Interviewer: How can a nanobody grip a surface where oily side chains lie among charged groups and exposed backbone? The target is an ester cyclase from Actinomycetes, and both chains are numbered sequentially.

Target: MSLNSARQRAPRTLRMSGTTLNGEPASRDDLLAVQQHDVDAVPDLHWEPKELLFDDDRLAARLVNTGTPVKTWLGVAPTGASFEIVEYAIYQVRNGRFVHMTALHDAGEVHRQLTG

Starting nanobody: EVQLVESGGGLVQAGDSLRLSCTASGRTSSPSVMAWFRQAPGKEREFVSVIARLLGITDYADSVRGRFSISADSAKNTVYLQMNSLKPEDTAVYYCAVQDFFPGGSWYDAKDYDHWGQGTQVTVSS

In silico complex, binder last:
């Protein structure tokens, strides 16, 4: 049995259907750009899973995310403030690839914590 | 900017166990996918095991399923590969790899990984 046999592989350029960020449709390229900005703006960003629920090829997650921005992030110039915010996400995985993601956090609460 | 360092390789006899470690330094996006690949002499690099660290999802190549176990220590930014019941066919250089950004590509395709370690030799004699 070959190590690479028996697995159907999805094309690398397969788009993630139905993906949203706080209710707004997002392409795979949009997600990659956001994540690059997150890494640059919040170098101490930490994602802490609090709950993970599995149903077949889907995963629901409740996360607590923390960090202290050093560049403008989510429209807020750095103030030295740190955030601690809950994020809910649903993922779908097929054939060793993420094919769907929706994510939601309270944008008003993030803004309040960073300006407040 | 991500650097991966593997350790734990060596020379063992068939039936022995080894534990490989891979420690990542630098920034990685979350959730990150880390994997082990291996390359035997004259062969292409092939998939061994993967973990989506944040989400706790794992998978294995059929040839190692039931013998190898992948795990992570997020506090140390380290991934482990416990290799039990080693066979001469497991002889290879073992490489750790990471997909930096989510969503990445295929977990099973070496060219979809962004950063690679230098590898650690595992040799299993009969």
């Amino acid at each position: 049995m070959s190590l690479n046999s028996a697995r159907q592989r999805a094309p690398r350029t397969l788009r993630m259907s139905g993906t949203t960020l706080n209710g707004e449709p997002a392409s795979r390229d949009d997600l990659l750009a956001v994540q690059q900005h997150d890494v640059d703006a919040v170098p101490d960003l930490h994602w802490e899973p609090k709950e993970l629920l599995f149903d077949d090829d889907r995963l629901a997650a409740r996360l607590v995310n923390t960090g202290t921005p050093v560049k403008t992030w989510l429209g807020v110039a750095p103030t030295g403030a740190s955030f601690e915010i809950v994020e809910y996400a649903i993922y779908q995985v097929r054939n060793g690839r993420f094919v769907h993601m929706t994510a939601l956090h309270d944008a008003g609460e993030v803004h309040r914590q960073l300006t407040g | 900017e991500v650097q991966l360092v593997e350790s734990g390789g060596g020379l063992v006899q068939a039936g022995d166990s080894l534990r490989l470690s891979c420690t990542a330094s630098g920034r990685t996006s979350s959730p990150s996918v880390m994997a082990w690949f291996r390359q035997a002499p004259g062969k292409e690099r092939e998939f061994v095991s993967v973990i989506a660290r944040l989400l706790g999802i794992t998978d294995y190549a059929d040839s190692v399923r039931g013998r190898f176990s992948i795990s992570a220590d997020s506090a140390k930014n380290t991934v482990y590969l416990q290799m039990n019941s080693l066979k001469p066919e497991d002889t290879a250089v073992y490489y750790c790899a990471v997909q930096d950004f989510f969503p990445g590509g295929s977990w099973y395709d070496a060219k979809d990984y962004d950063h690679w370690g230098q590898g650690t030799q595992v040799t299993v004699s009969s």

Designer: It needs to cover the oily patches while giving buried polar groups a partner. Every structure and binding effect here is computed, not measured.

Interviewer: What do the nanobody changes R27K, P103F and Y108W do?

Designer: They give a predicted loss. In the parent sequence, R27 lies against target V39 and P43, P103 against target M16, L31 and F98, and Y108 against target R7, N95 and G96. The larger rings may crowd the site, but the candidate cannot be placed reliably.

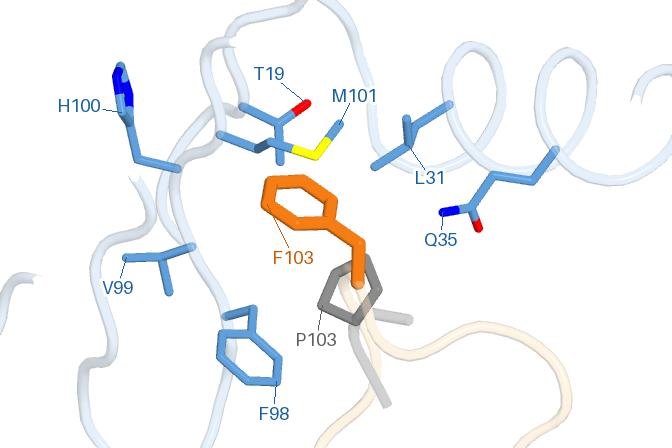
P103F near target L31, F98 and M101, with the old side chain gray, the new one orange and target residues blue. Here and below, any dashes link polar atoms that lie close in one sampled model; the discussion ignores those that don't recur across predictions.

Interviewer: And I57V, F101Y and D109E?

Designer: The predicted effect is strongly negative. I57 in CDR2 meets target L59, F101 in CDR3 meets target L32 and Q36, and D109 has no regular partner. Losing a methyl or burying a hydroxyl could be costly, though no dependable complex emerges to show it.

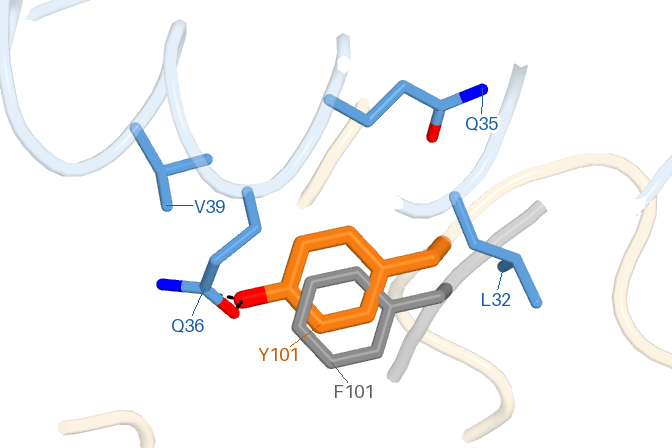
F101Y beside target L32, Q35 and Q36.

Interviewer: What about S30P with L54G?

Designer: That candidate underperforms in silico. Proline in CDR1 only grazes target W47, where serine rested. Glycine gives up leucine's fit against target W47, P49 and L63, and the nanobody moves, plausibly because that hydrophobic patch is left unfilled.

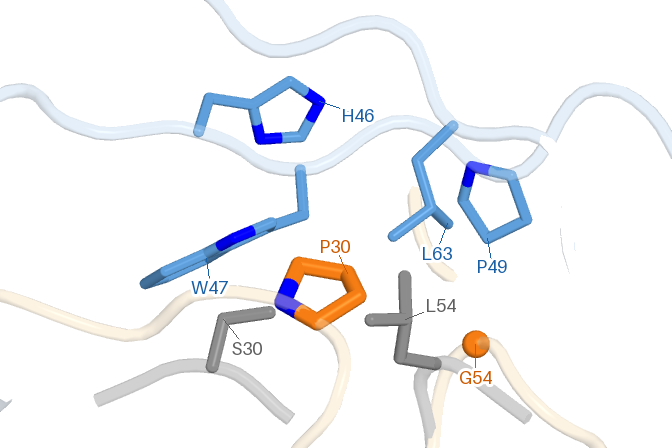
L54G and S30P near target W47, P49 and L63.

Interviewer: S30N and D59N?

Designer: They are expected to reduce affinity sharply. Asparagine adds bulk beside target W47, and neutralizing D59 removes the charge behind its salt bridge to target R7. The binding mode becomes uncertain, and either change could be responsible.

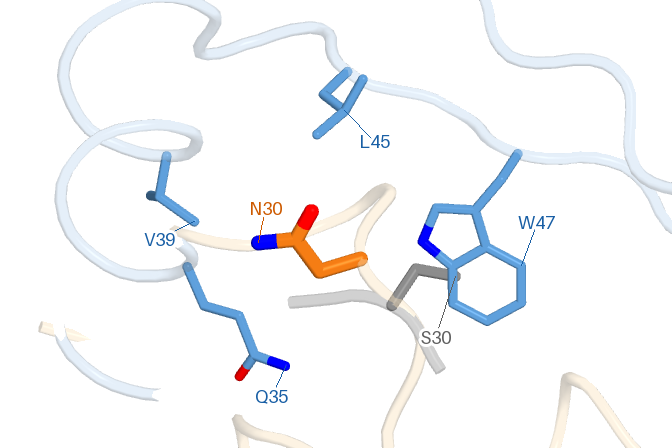
S30N near target L45 and W47.

Interviewer: How do R27H, L54V and F101S fare?

Designer: A large predicted loss, with no trustworthy placement. All shorten side chains that touch the target, so they may leave gaps at its V39, W47 and L32.

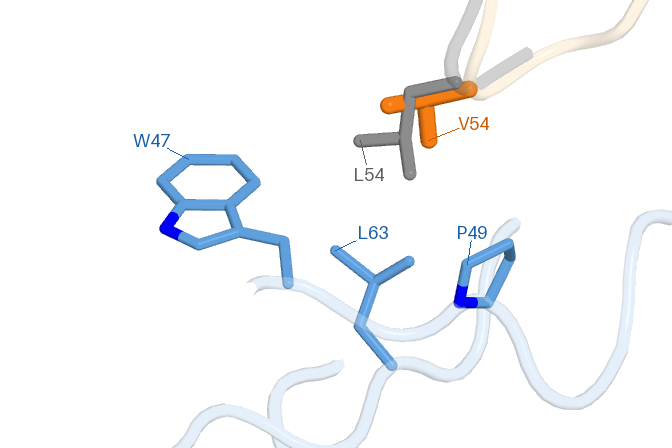
L54V near target W47, P49 and L63, with the variant laid onto the parent's pose.

Interviewer: And L54M, D59Q and D109E?

Designer: This set is predicted to diminish binding. The nanobody shifts, and methionine keeps target W47 but loses P49 and L63. Glutamine forfeits the salt bridge to target R7, while position 109 still has no lasting partner.

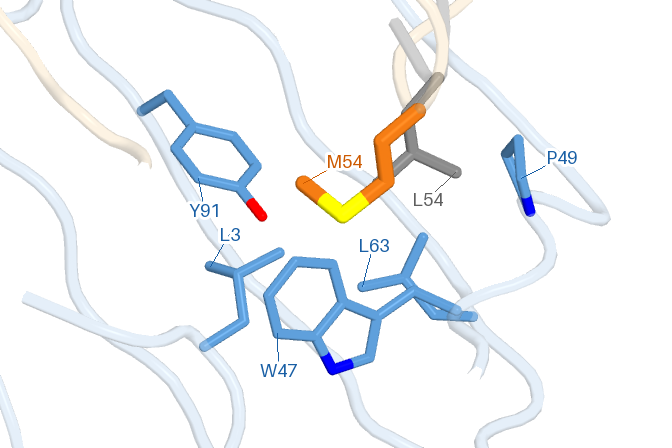
L54M among target W47, P49 and L63.

Interviewer: What happens with F102P, P103L and G104E?

Designer: A predicted gain, and this becomes the parent sequence. P102 keeps target F98 and M101, though it gives up Y91 and a backbone hydrogen bond to Q35. Where proline met target M16, L31 and F98, L103 reaches T19, R28, V99, H100 and M101, with a backbone bond to R28. Position 104 trades its bond to target R28 for backbone bonds with R97 and F98. Nanobody S29 and D100 also bond to target Q35. Moving the proline may shape CDR3 to follow the target's strand, but the changes share the credit.

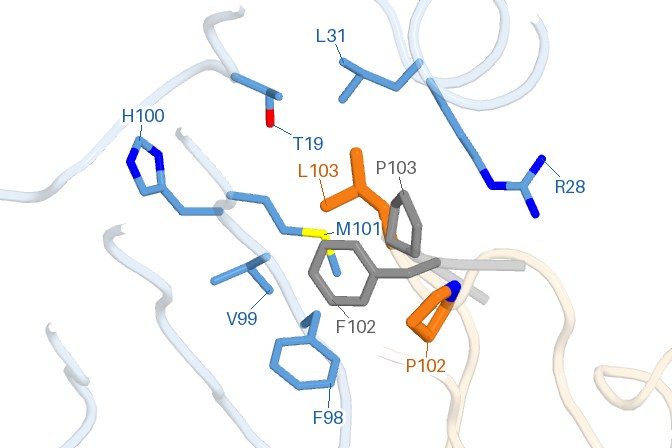
P103L and F102P near target T19, R28, F98 and M101.

Interviewer: From there, V33T, I57L and D100E?

Designer: The predicted effect is negative. Polar threonine loses valine's contact with target F98, and E100 loses the backbone bond to target Q35. L57 settles against target F54, previously just brushed, but the nanobody moves and its S29 also lets go of target Q35.

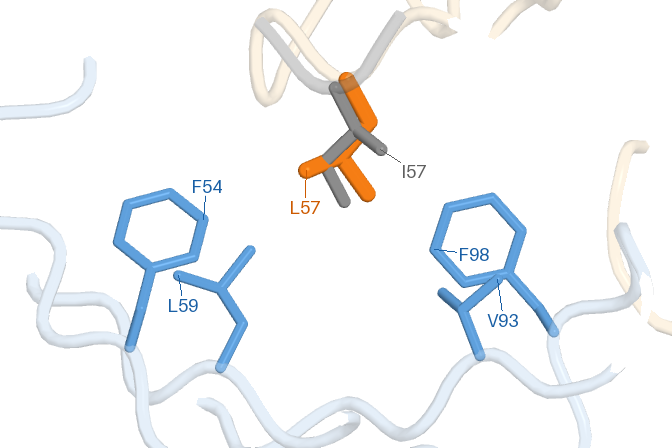
I57L near target F54, L59 and V93.

Interviewer: L103I, Y108Q and D112G?

Designer: They underperform badly in silico, leaving the complex unresolved. Isoleucine branches closer to the backbone and may not fit leucine's space by target V99 and M101. However, the ring against target G96 also goes, as does an acid near target R97.

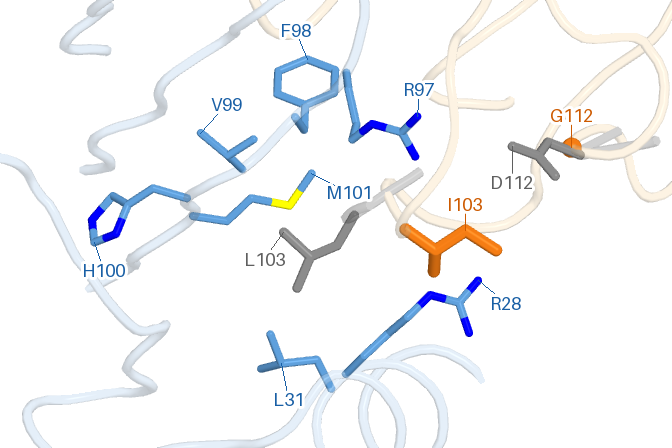
L103I and D112G near target R28, R97 and M101, with the variant laid onto the parent's pose.

Interviewer: What of T28I, D100Y and F101Q?

Designer: They are expected to enhance affinity, and are carried forward. Q101 keeps phenylalanine's contact with target L31 and backbone bond to R28, adding contact with L32 and Q35 and a hydrogen bond to Q35. Glutamine plausibly suits this partly oily, partly polar helix. Y100 retains the backbone bond to target Q35, previously unengaged position 28 skims target V39, and nanobody D114 gains a salt bridge to target R28.

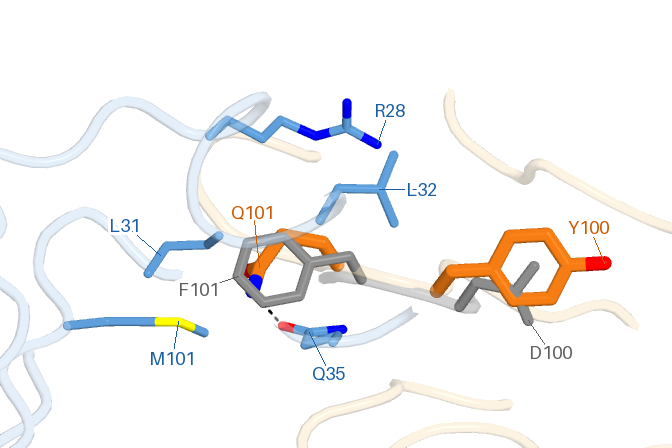
F101Q and D100Y beside target R28, L31, L32 and Q35.

Interviewer: Then Q101P, P102S and E104S?

Designer: The predicted loss is large, and the nanobody binds differently in the model. Positions 101 and 102 lose their hold on the target's helix and its F98 and M101. S104 leaves target R97 and F98 for faint contact with H37 and T72. Proline lacks a backbone NH and restricts the chain, which may upset the loop.

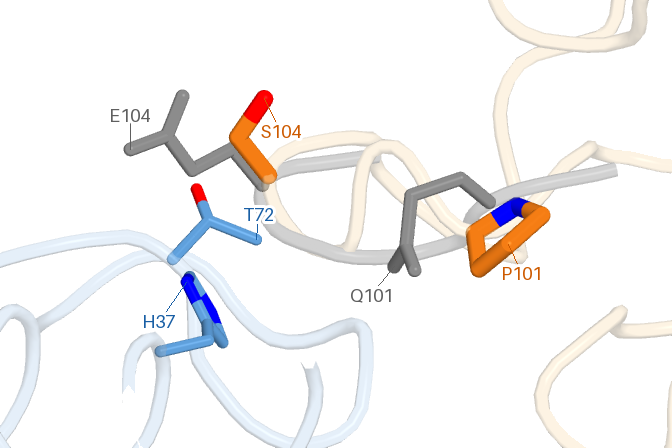
Q101P and E104S with target H37 and T72, the old binder laid onto the new pose.

Interviewer: S30D and G105A?

Designer: This pair outperforms in silico and joins the parent sequence. D30 keeps serine's contact with target W47 and adds a hydrogen bond to its backbone, plausibly by accepting from an NH. A105, like glycine, only skirts target G96, R97 and F98. Nanobody S32 gains a bond to target Q35, although the D114 salt bridge disappears.

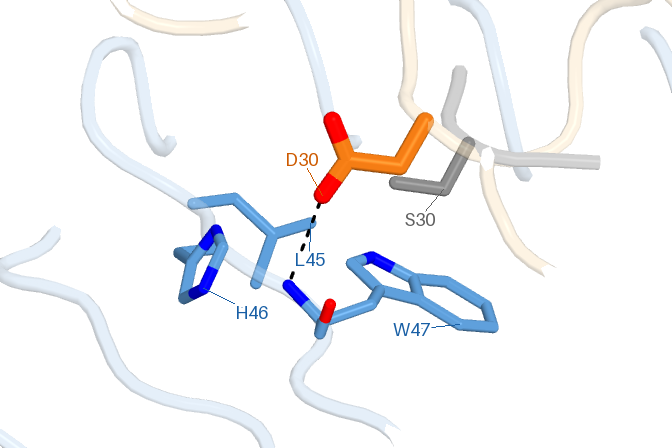
S30D beside target L45, H46 and W47.

Interviewer: How about L54I with P102G?

Designer: Together they are predicted to diminish binding greatly. Isoleucine keeps target W47 and L63 but misses P49. Glycine retains little of proline's contact with target F98 and M101 and probably loosens CDR3. Nanobody S32 also loses its bond to target Q35.

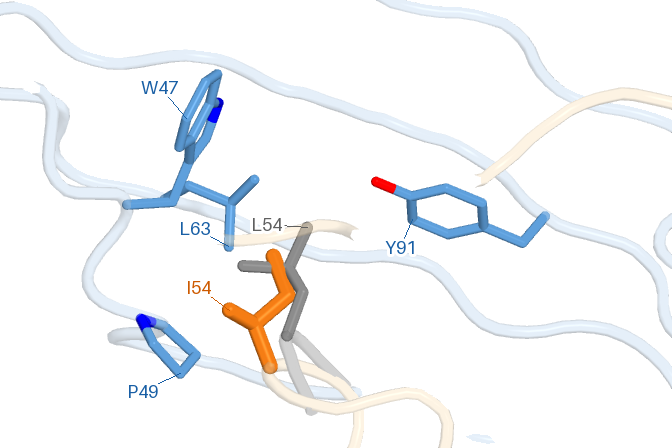
L54I among target W47, P49 and L63.

Interviewer: L55R and W107V?

Designer: Affinity is expected to fall steeply, and no credible complex forms. Arginine brings charge to leucine's hydrophobic seat at target L59, Y91 and F98. Valine is probably too small to replace tryptophan across target V93, G96 and F98.

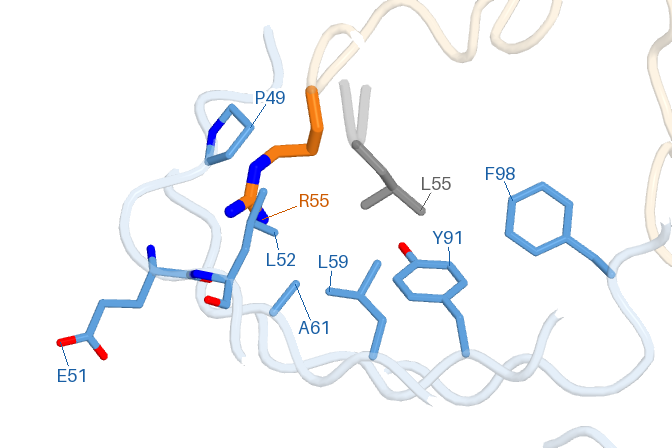
L55R near target L59, Y91 and F98, with the variant laid onto the parent's pose.

Interviewer: And R27G, A105Y and D114I?

Designer: They bring a heavy predicted loss. Glycine removes the side chain that now touches target L45 and bonds to its backbone. Tyrosine may be too bulky near target R97, and isoleucine replaces an acid near target R28. With the placement uncertain, these remain inferences.

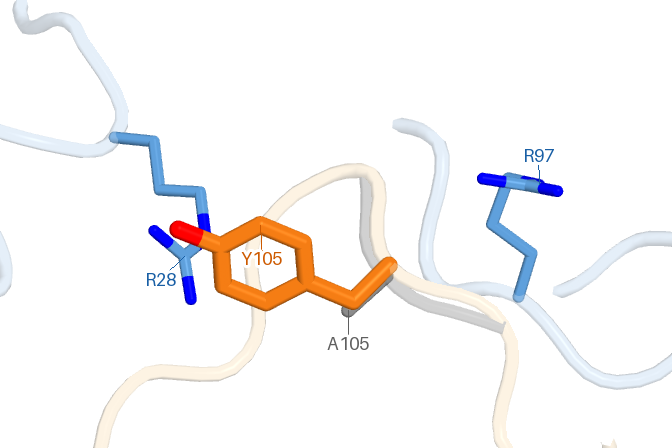
A105Y near target R28 and R97, with the variant laid onto the parent's pose.

Interviewer: What do V33L and S106L do?

Designer: That candidate markedly underperforms in silico. L33, like valine, hardly reaches target F98, while L106 sits closer against target G96 than serine. Elsewhere, nanobody P31, S32 and A52 lose target W47, Q35 and F98 respectively, so the added bulk may disturb neighboring loops.

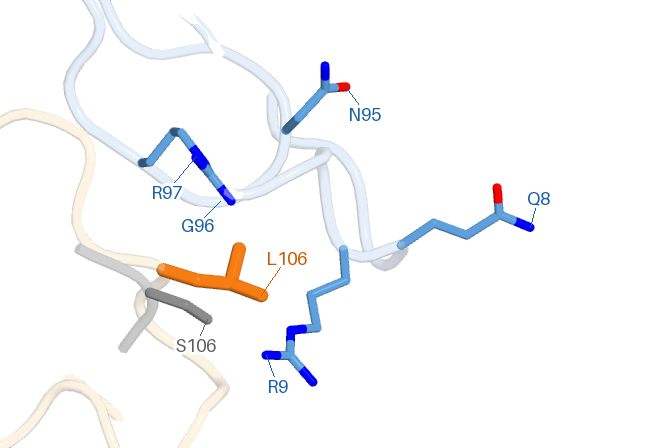
S106L near target N95, G96 and R97.

Interviewer: L55F and L103G?

Designer: The predicted effect is very negative. F55 keeps leucine's partners and adds target L52. G103 gains a backbone bond with target F98 but abandons leucine's broad contact from T19 to M101, while nanobody Q101 and E104 lose backbone bonds. The missing leucine is the likelier cause, though it is not isolated.

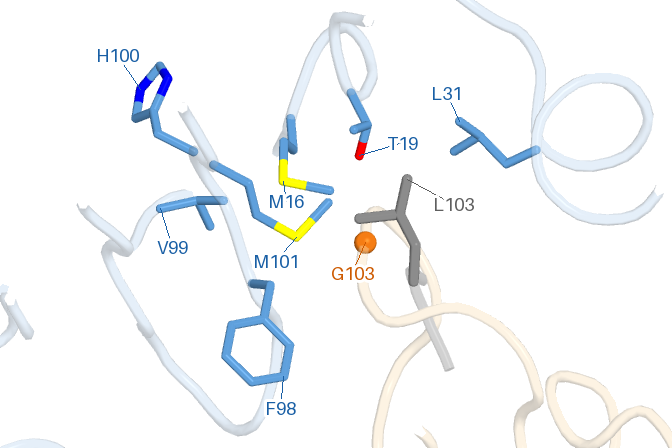
L103G near target T19, F98, V99 and M101.

Interviewer: And L55D, S106A and D112E?

Designer: A large predicted loss, with no convincing arrangement. S106 and D112 only fringe the target near its R97. Aspartate at 55 would put a charge against target L59, Y91 and F98, where shedding water is probably costly.

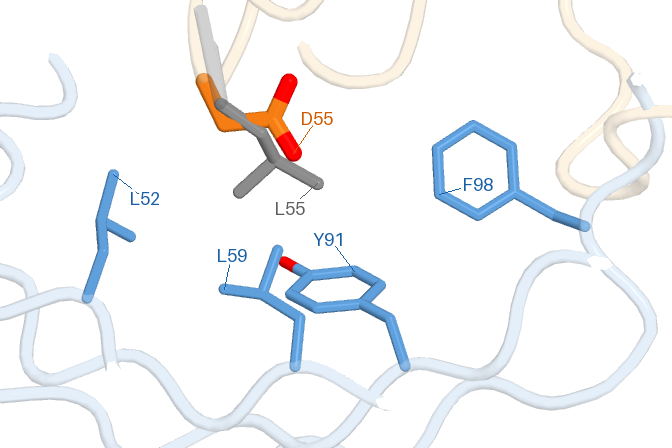
L55D near target L59, Y91 and F98, with the variant laid onto the parent's pose.

Interviewer: Which design comes out best overall?

Designer: The one carrying T28I, S30D, D100Y, F101Q, F102P, P103L, G104E and G105A. It far outperforms the start in silico, with a confidently modelled interface.

Final nanobody: EVQLVESGGGLVQAGDSLRLSCTASGRISDPSVMAWFRQAPGKEREFVSVIARLLGITDYADSVRGRFSISADSAKNTVYLQMNSLKPEDTAVYYCAVQYQPLEASWYDAKDYDHWGQGTQVTVSS

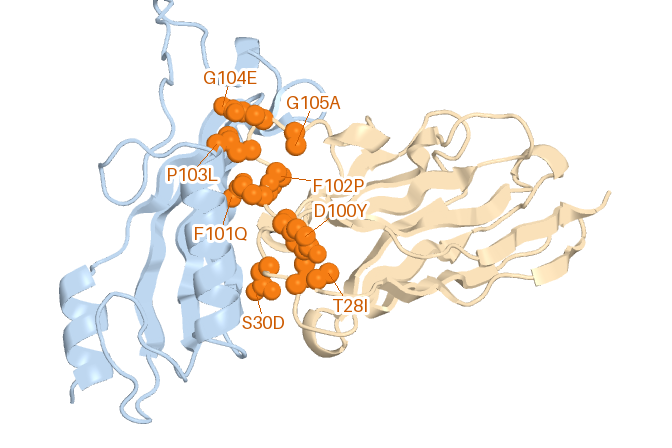
The final complex, with the target pale blue, the binder pale orange and side chains that differ from the start as orange spheres.

Interviewer: So what does this target want from a binder?

Designer: The predictions favor hydrophobic contact framed by hydrogen bonds. Leucines at nanobody positions 54 and 55 cover the target's strands around W47, L59 and F98. In CDR3, they favor glutamine at 101 against the target's helix, proline at 102, leucine at 103 beside target M101, and tryptophan at 107 over target V93. Positions 100 and 104 bond through their backbones, so their side-chain needs are less clear. In CDR1, R27 and D30 bond to the target's backbone, and S32 to target Q35.

The predictions disfavor charge at 55, glycine at 54, 102 or 103, other shapes in place of L54, and large side chains at 105 or 106. Since every candidate combines changes, each single-position preference is an inference.